The starting design was a 66-residue minibinder that lay against a serine/threonine protein kinase from Paenibacillus, touching it with three helices and a long loop.

Target sequence: MKEYRLPEHAVKIGSGQQGTVYRIAADRCVKLYAKARYAELECEAYCRAEGSPILPDLYEAGADYIIMEYLDGETMQSRLRRTGRLTREDAAQILDTLDEMKKRKFARIDIALFHLFFYRGGKMKIIDLVHAYSQYCAVPIVLTEGLRRMNLLESFLEHVEALDSKRLRDWDELIKRSG

Starting binder: DDEEEIKELAEKLAKENPGIKPYDLYMKTIDEYEKENPNRRAGPALSTSDADDIYNHIVEYLRKHQ

Folding the sequences together gives this model.
């Protein structure tokens, strides 16, 4: 079983319950998982959604690690904190990301604001795919809770109504049926 | 892992900022933690569960000490 050896120049980015992330090059990081099961789930997600523009590049996967593109852009959470408001363009980018997740058949159509990154060319990318296909969620509950905590949920929903009013009605129906 | 260090920093910042609201404290804590370590992106490295644990800690701390 191949074990990853961390280079001496690696810099810790952060750590949590899933494991620890290190930057190993300007454009690369390694995620060392606390459990092999997390590595299996995330690698499967990269394989199932291969070719999606919202995914970081995946360079290597082992039994308890992955090496992927390091995203150095601002997160949506940081953007909203800095500006204090959520624009129609911000809402459109969030909706486009959720639509791409649907297109790729994610079981979890949801994203945390701190896992949604601005990328070059006006694009968005996401991280943390451990639960993308292993947990069902048709309504973006983590997203909307994050926005509520920032007092931006009403602004977001107003923009969604303007951009795609059917989406808002669909979310309401799904919440009622699951609730 | 980073969760305990972030919780400790949050308590320090709460004492320095009377009346701060929970999410403002959460974001201030993440911002300050990342400033102390310029190469760190501690916020994005958290899972949603980790972030909720930190936020709930902050809510409980502020409830007890305000």

The loop ran through the middle of the interface, where binder R41 made a backbone-to-backbone hydrogen bond with target I13, and the backbones of binder P44 and L46 bonded to target H115. From the helices, binder D2, D31 and D52 formed salt bridges with target K12, R81 and R149, respectively. All structures and outcomes here are computed predictions, untested by experiment.

The first variant, R41->P in the binder, was predicted to weaken binding severely. Arginine had rested against target I13 and bonded to the backbones of I13, L71 and G73; with proline, the binder could not be placed reliably. Proline has no backbone NH and restricts the chain, which may have disrupted the pairing with I13. The starting design remained the incumbent, the best design so far.

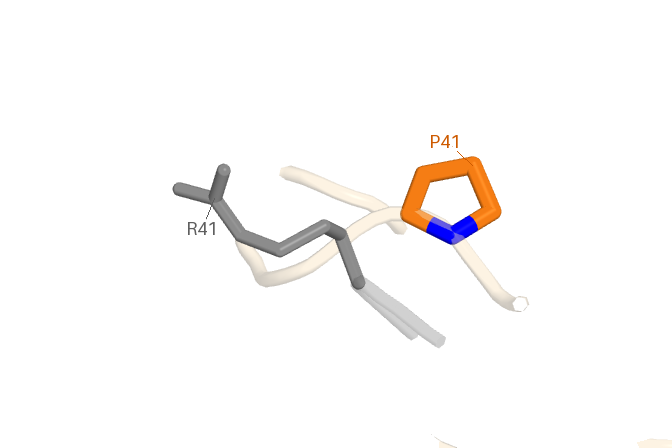
R41->P, with the old binder laid onto the new pose, the old side chain gray and the new one orange; target residues, blue in other close-ups, are too distant to appear. Each close-up shows one of several predicted models, with close polar atoms joined by dashes; a bond that most other predictions lack is treated as absent in the text.

With D31->H and R41->G, computed binding went down sharply. No dependable pose emerged, and the pair was dropped. Histidine removed the charge that had paired with target R81, while glycine may have loosened the loop beside target I13. Either could have been responsible.

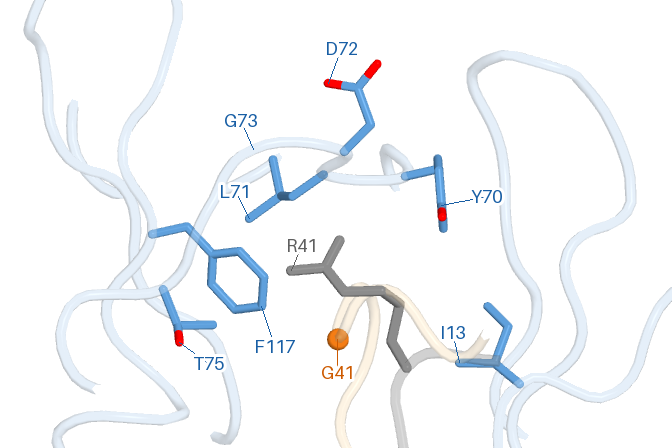
R41->G beside target I13, Y70, L71 and G73.

The combination of D1->T, R41->E and D53->Q was predicted to impair binding. Binder E41 kept the backbone bond to target I13 and reached Y70, but lacked arginine's bonds to target L71 and G73. Binder Q53 let go of target Q17, T1 stayed peripheral, and binder D2 lost its salt bridge to target K12. These polar losses may have added up, and none of the edits was kept.

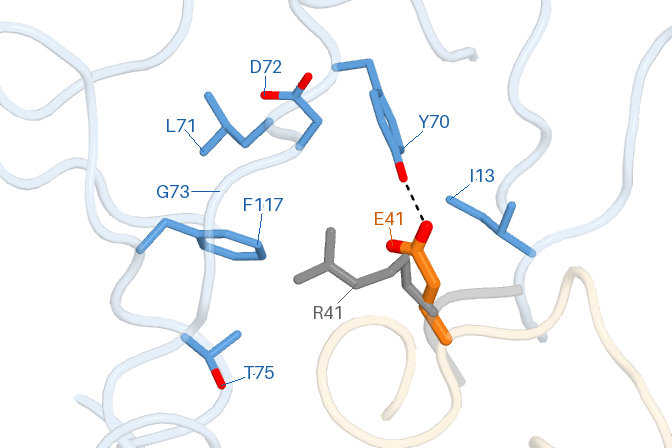
R41->E with target I13, Y70, L71 and G73.

G43->P together with P44->Q was predicted to strengthen binding greatly. Glycine had only grazed target F114, whereas P43 sat against target T75 and F117 and took over the backbone bond to H115 from position 44. The new Q44 reached target I13 and Y70 and bonded to the backbone of L71. Moving the proline back a place plausibly braced the loop while letting a longer side chain fill the neighboring space, though the two contributions could not be separated. This variant became the incumbent.

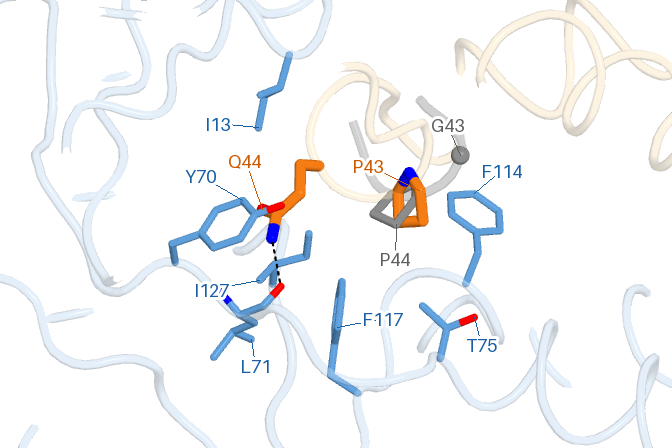
G43->P and P44->Q among target I13, Y70, L71, T75, F114 and F117.

Computed binding fell steeply with Y23->H, R40->K and S47->M, and the incumbent stayed. Binder Y23 had leaned on target R149 and M150, S47 had touched target Q18, and R40 had hardly reached the target. A smaller ring at 23 or crowding at 47 might have hurt, but there was no trustworthy pose to check.

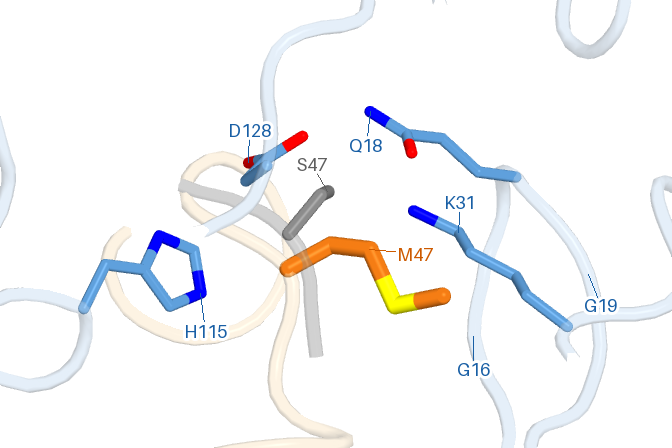
S47->M near target G16, Q18, H115 and D128.

The single edit D52->E was predicted to improve binding. Both acids formed a salt bridge with target R149, so the differences lay elsewhere: binder P43 gained contact with target F114, and binder A45 and T48 gained hydrogen bonds to target G16 and D128, although binder D1 lost its bond to target S15. Glutamate's extra length may have let the binder settle while holding the bridge. E52 was carried forward.

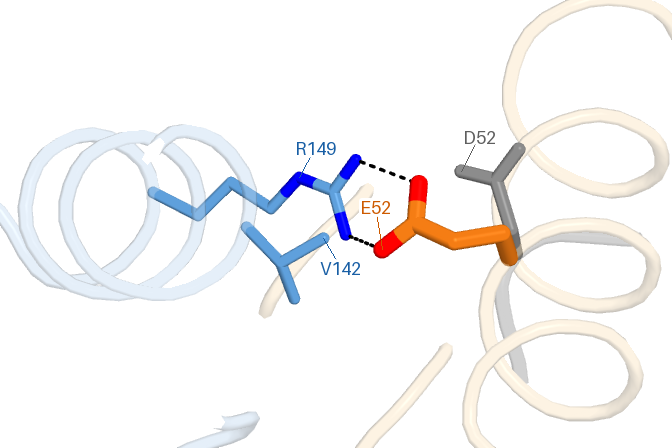
D52->E with target V142 and R149.

Pairing D50->Q with Y55->W was predicted to weaken binding greatly. The local contacts did not explain this, since Q50 still engaged target G16 and Q17, and W55 still lay against target R149. Farther away, binder D2 lost hydrogen bonds to target S15 and binder P43 left target T75, suggesting a shifted fit. Both edits were discarded.

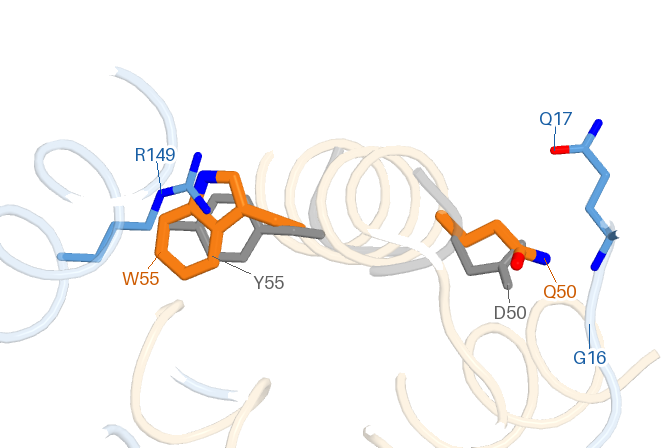
D50->Q and Y55->W alongside target G16, Q17 and R149.

With P43->L alone, computed binding went down. Leucine kept the contact with target F114 and the backbone bond to H115, but gave up T75 and F117, and neighboring binder Q44 came away from target Y70. Being hydrophobic was apparently not enough here; proline's compact ring or constrained backbone seemed to matter, and P43 stayed.

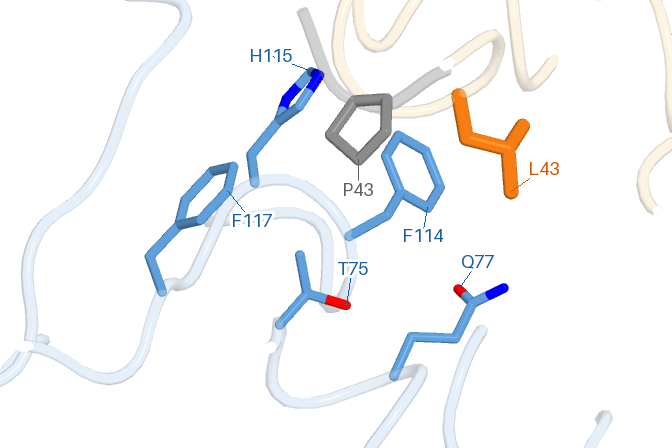
P43->L against target T75, F114, H115 and F117.

Q44->K was predicted to impair binding severely. Glutamine had touched target Y70 and bonded to the backbone of L71. Lysine lay on target F117 instead, while binder P43 lost its hold on target T75 and F117. A positive charge may have been hard to accommodate in this largely nonpolar spot, disturbing the loop around it. The incumbent kept Q44.

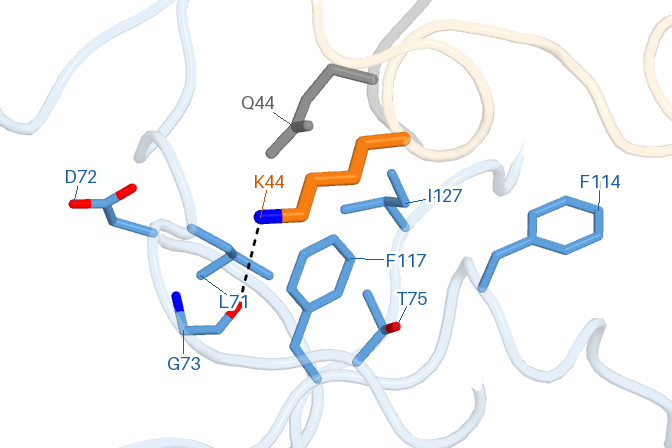
Q44->K near target L71, T75, F117 and I127.

D31->E, Q44->Y and A45->V left computed binding about unchanged. E31 preserved the salt bridge with target R81. Y44 retained the bond to target L71 and spread across V21, C29, M68, Y70, F117 and I127, a surface suited to an aromatic ring. However, V45, lying along target I13 to S15, lacked alanine's backbone bond to G16, and binder R41 lost its backbone pairing with target I13. Gains and losses may have cancelled, and the variant was not adopted.

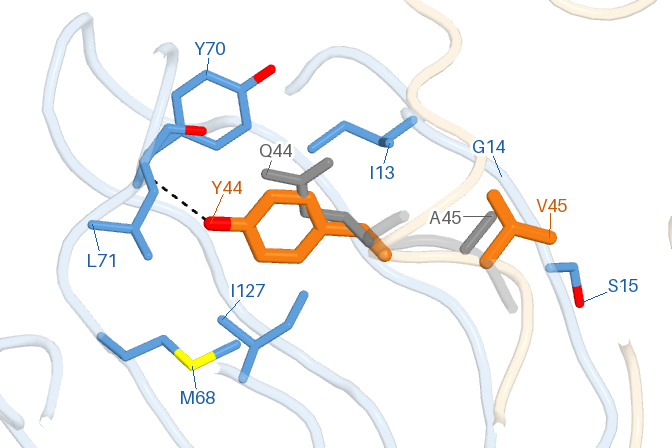
Q44->Y and A45->V with target I13, G14, S15, M68, Y70 and I127.

A variant carrying N39->E, D50->S and Y55->D was predicted to weaken binding drastically and was set aside. The original residues had touched target V11, the G16 and Q17 stretch, and R149, respectively. With no credible pose the cause stayed open, though losing the tyrosine's broad surface against R149 was one possibility.

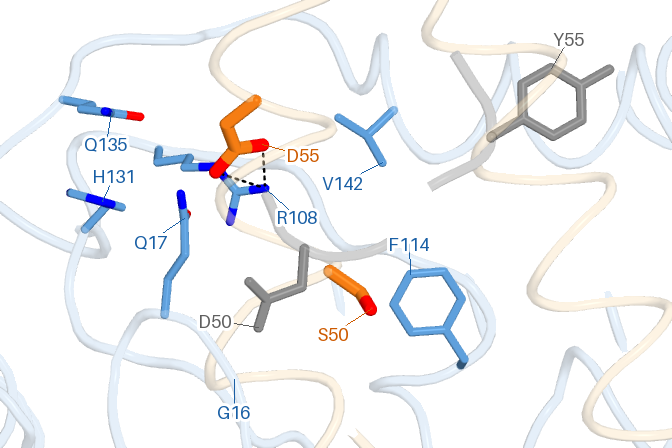
D50->S and Y55->D with target G16, Q17, R108, F114 and V142.

D31->Y with R40->I sent computed binding far down, leaving the incumbent in place. I40 made firmer contact with target I13 than arginine had, but Y31 merely brushed target R81, where aspartate had formed a salt bridge. Binder D2 also lost bonds to target S15. The missing charge pair was a plausible cause, though it was not tested alone.

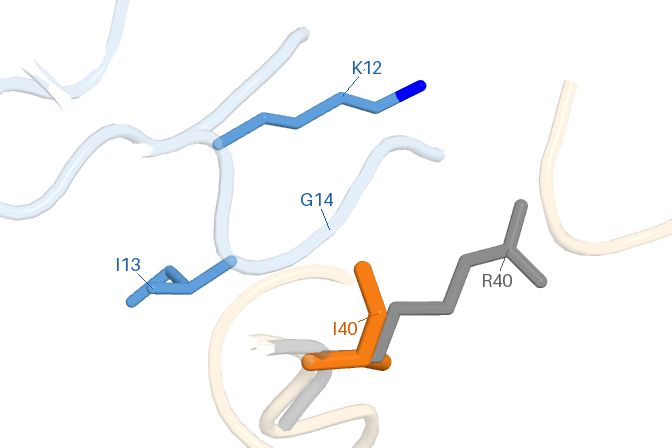
R40->I beside target K12, I13 and G14.

Together, E3->V, R40->F and S49->E were predicted to strengthen binding. F40 rested on target G14, where the lack of a side chain can let a flat ring approach the backbone; arginine had only skimmed target I13. E49 replaced serine's faint contact with target Q17 with a salt bridge to R108, although it also approached the negatively charged target D128. V3 gave up a hydrogen bond to target Q17. The new packing and charge pair presumably outweighed these costs, and all three edits entered the incumbent.

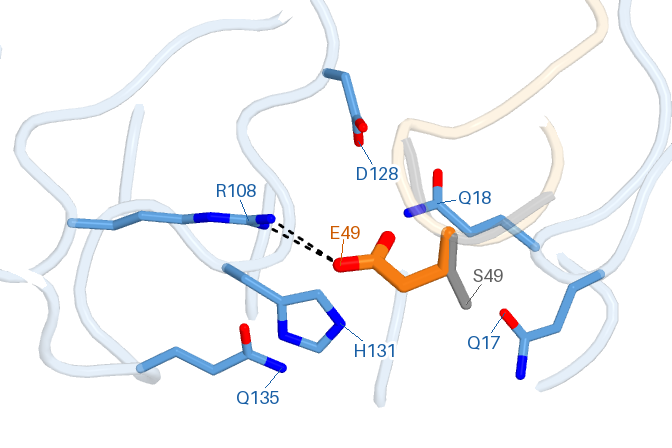
S49->E among target Q17, R108, D128 and H131.

Q44->F and Y55->I were predicted to make little difference to binding. F44 added target V21, C29 and F117 to the surface glutamine had covered, but could not reproduce its hydrogen bond to L71. I55 lay against target R149 as tyrosine had. Extra packing may simply have compensated for the lost bond, and the incumbent held.

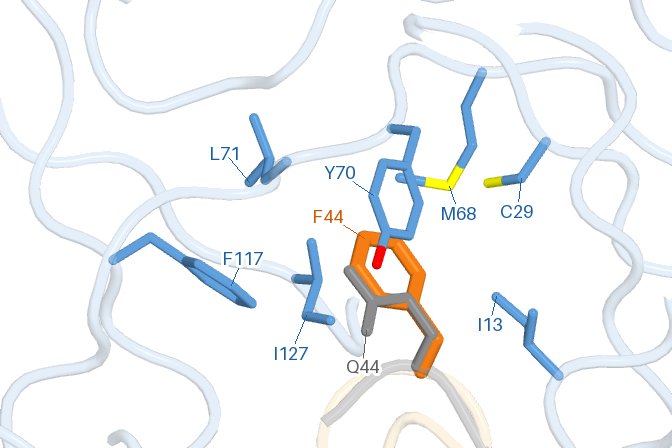
Q44->F surrounded by target I13, C29, Y70, L71, F117 and I127.

After R41->V, computed binding stayed roughly level. Valine kept both the packing and the backbone bond with target I13. It lost the hydrogen bond to target Y70 but also removed a positive charge near target R23. In this setting, the pairing with I13 seemed more important than arginine's charged tip. The edit was not carried forward.

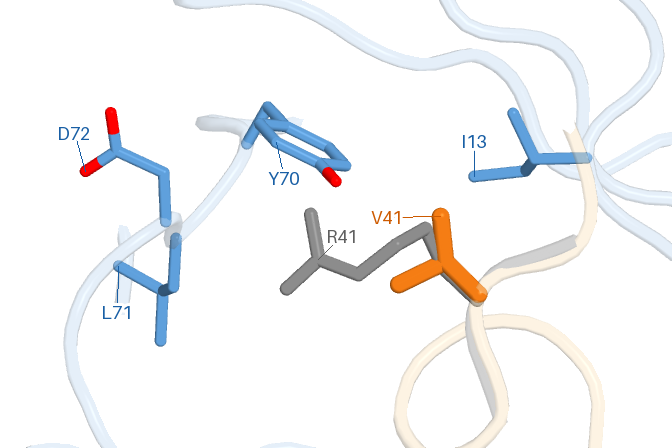
R41->V next to target I13, Y70, L71 and D72.

The best design overall combined E3->V, R40->F, G43->P, P44->Q, S49->E and D52->E. It was predicted to bind far more strongly than the start, with a confidently modelled interface.

Final binder: DDVEEIKELAEKLAKENPGIKPYDLYMKTIDEYEKENPNFRAPQALSTEDAEDIYNHIVEYLRKHQ

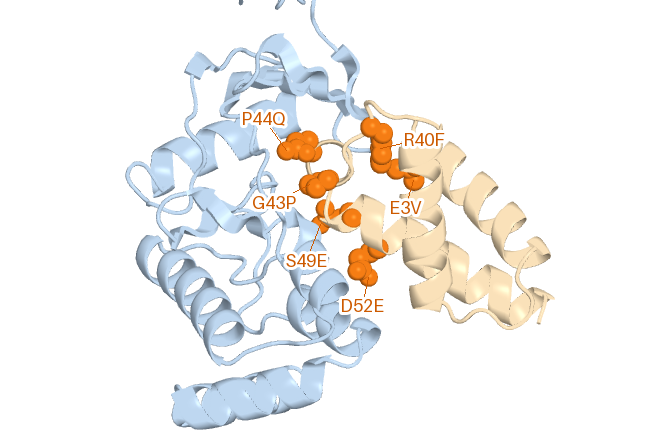
The final complex, with the target pale blue, the binder pale orange and side chains that differ from the start shown as orange spheres.

Against this target, the predictions favored a binder with a closely fitted central loop. That meant proline at binder position 43 against target T75, F114 and F117, and an uncharged side chain at 44 reaching toward target Y70 and L71. Glutamine served there, and aromatic rings were tolerated alongside other edits without a net gain. At binder position 41, arginine or valine supported the backbone pairing with target I13.

Around the loop, the predictions favored acids facing the target's arginines: aspartate or glutamate at binder position 31 for R81, and glutamate over aspartate at 52 for R149. Binder E49, facing target R108, and F40, lying on target G14, were favored only as a set with V3. Binder Y23, D50 and a hydrophobic side chain at 55 looked worth preserving, though that evidence also came from combined edits. The clearest things to avoid, each predicted to weaken binding on its own, were proline at 41, leucine at 43 and lysine at 44.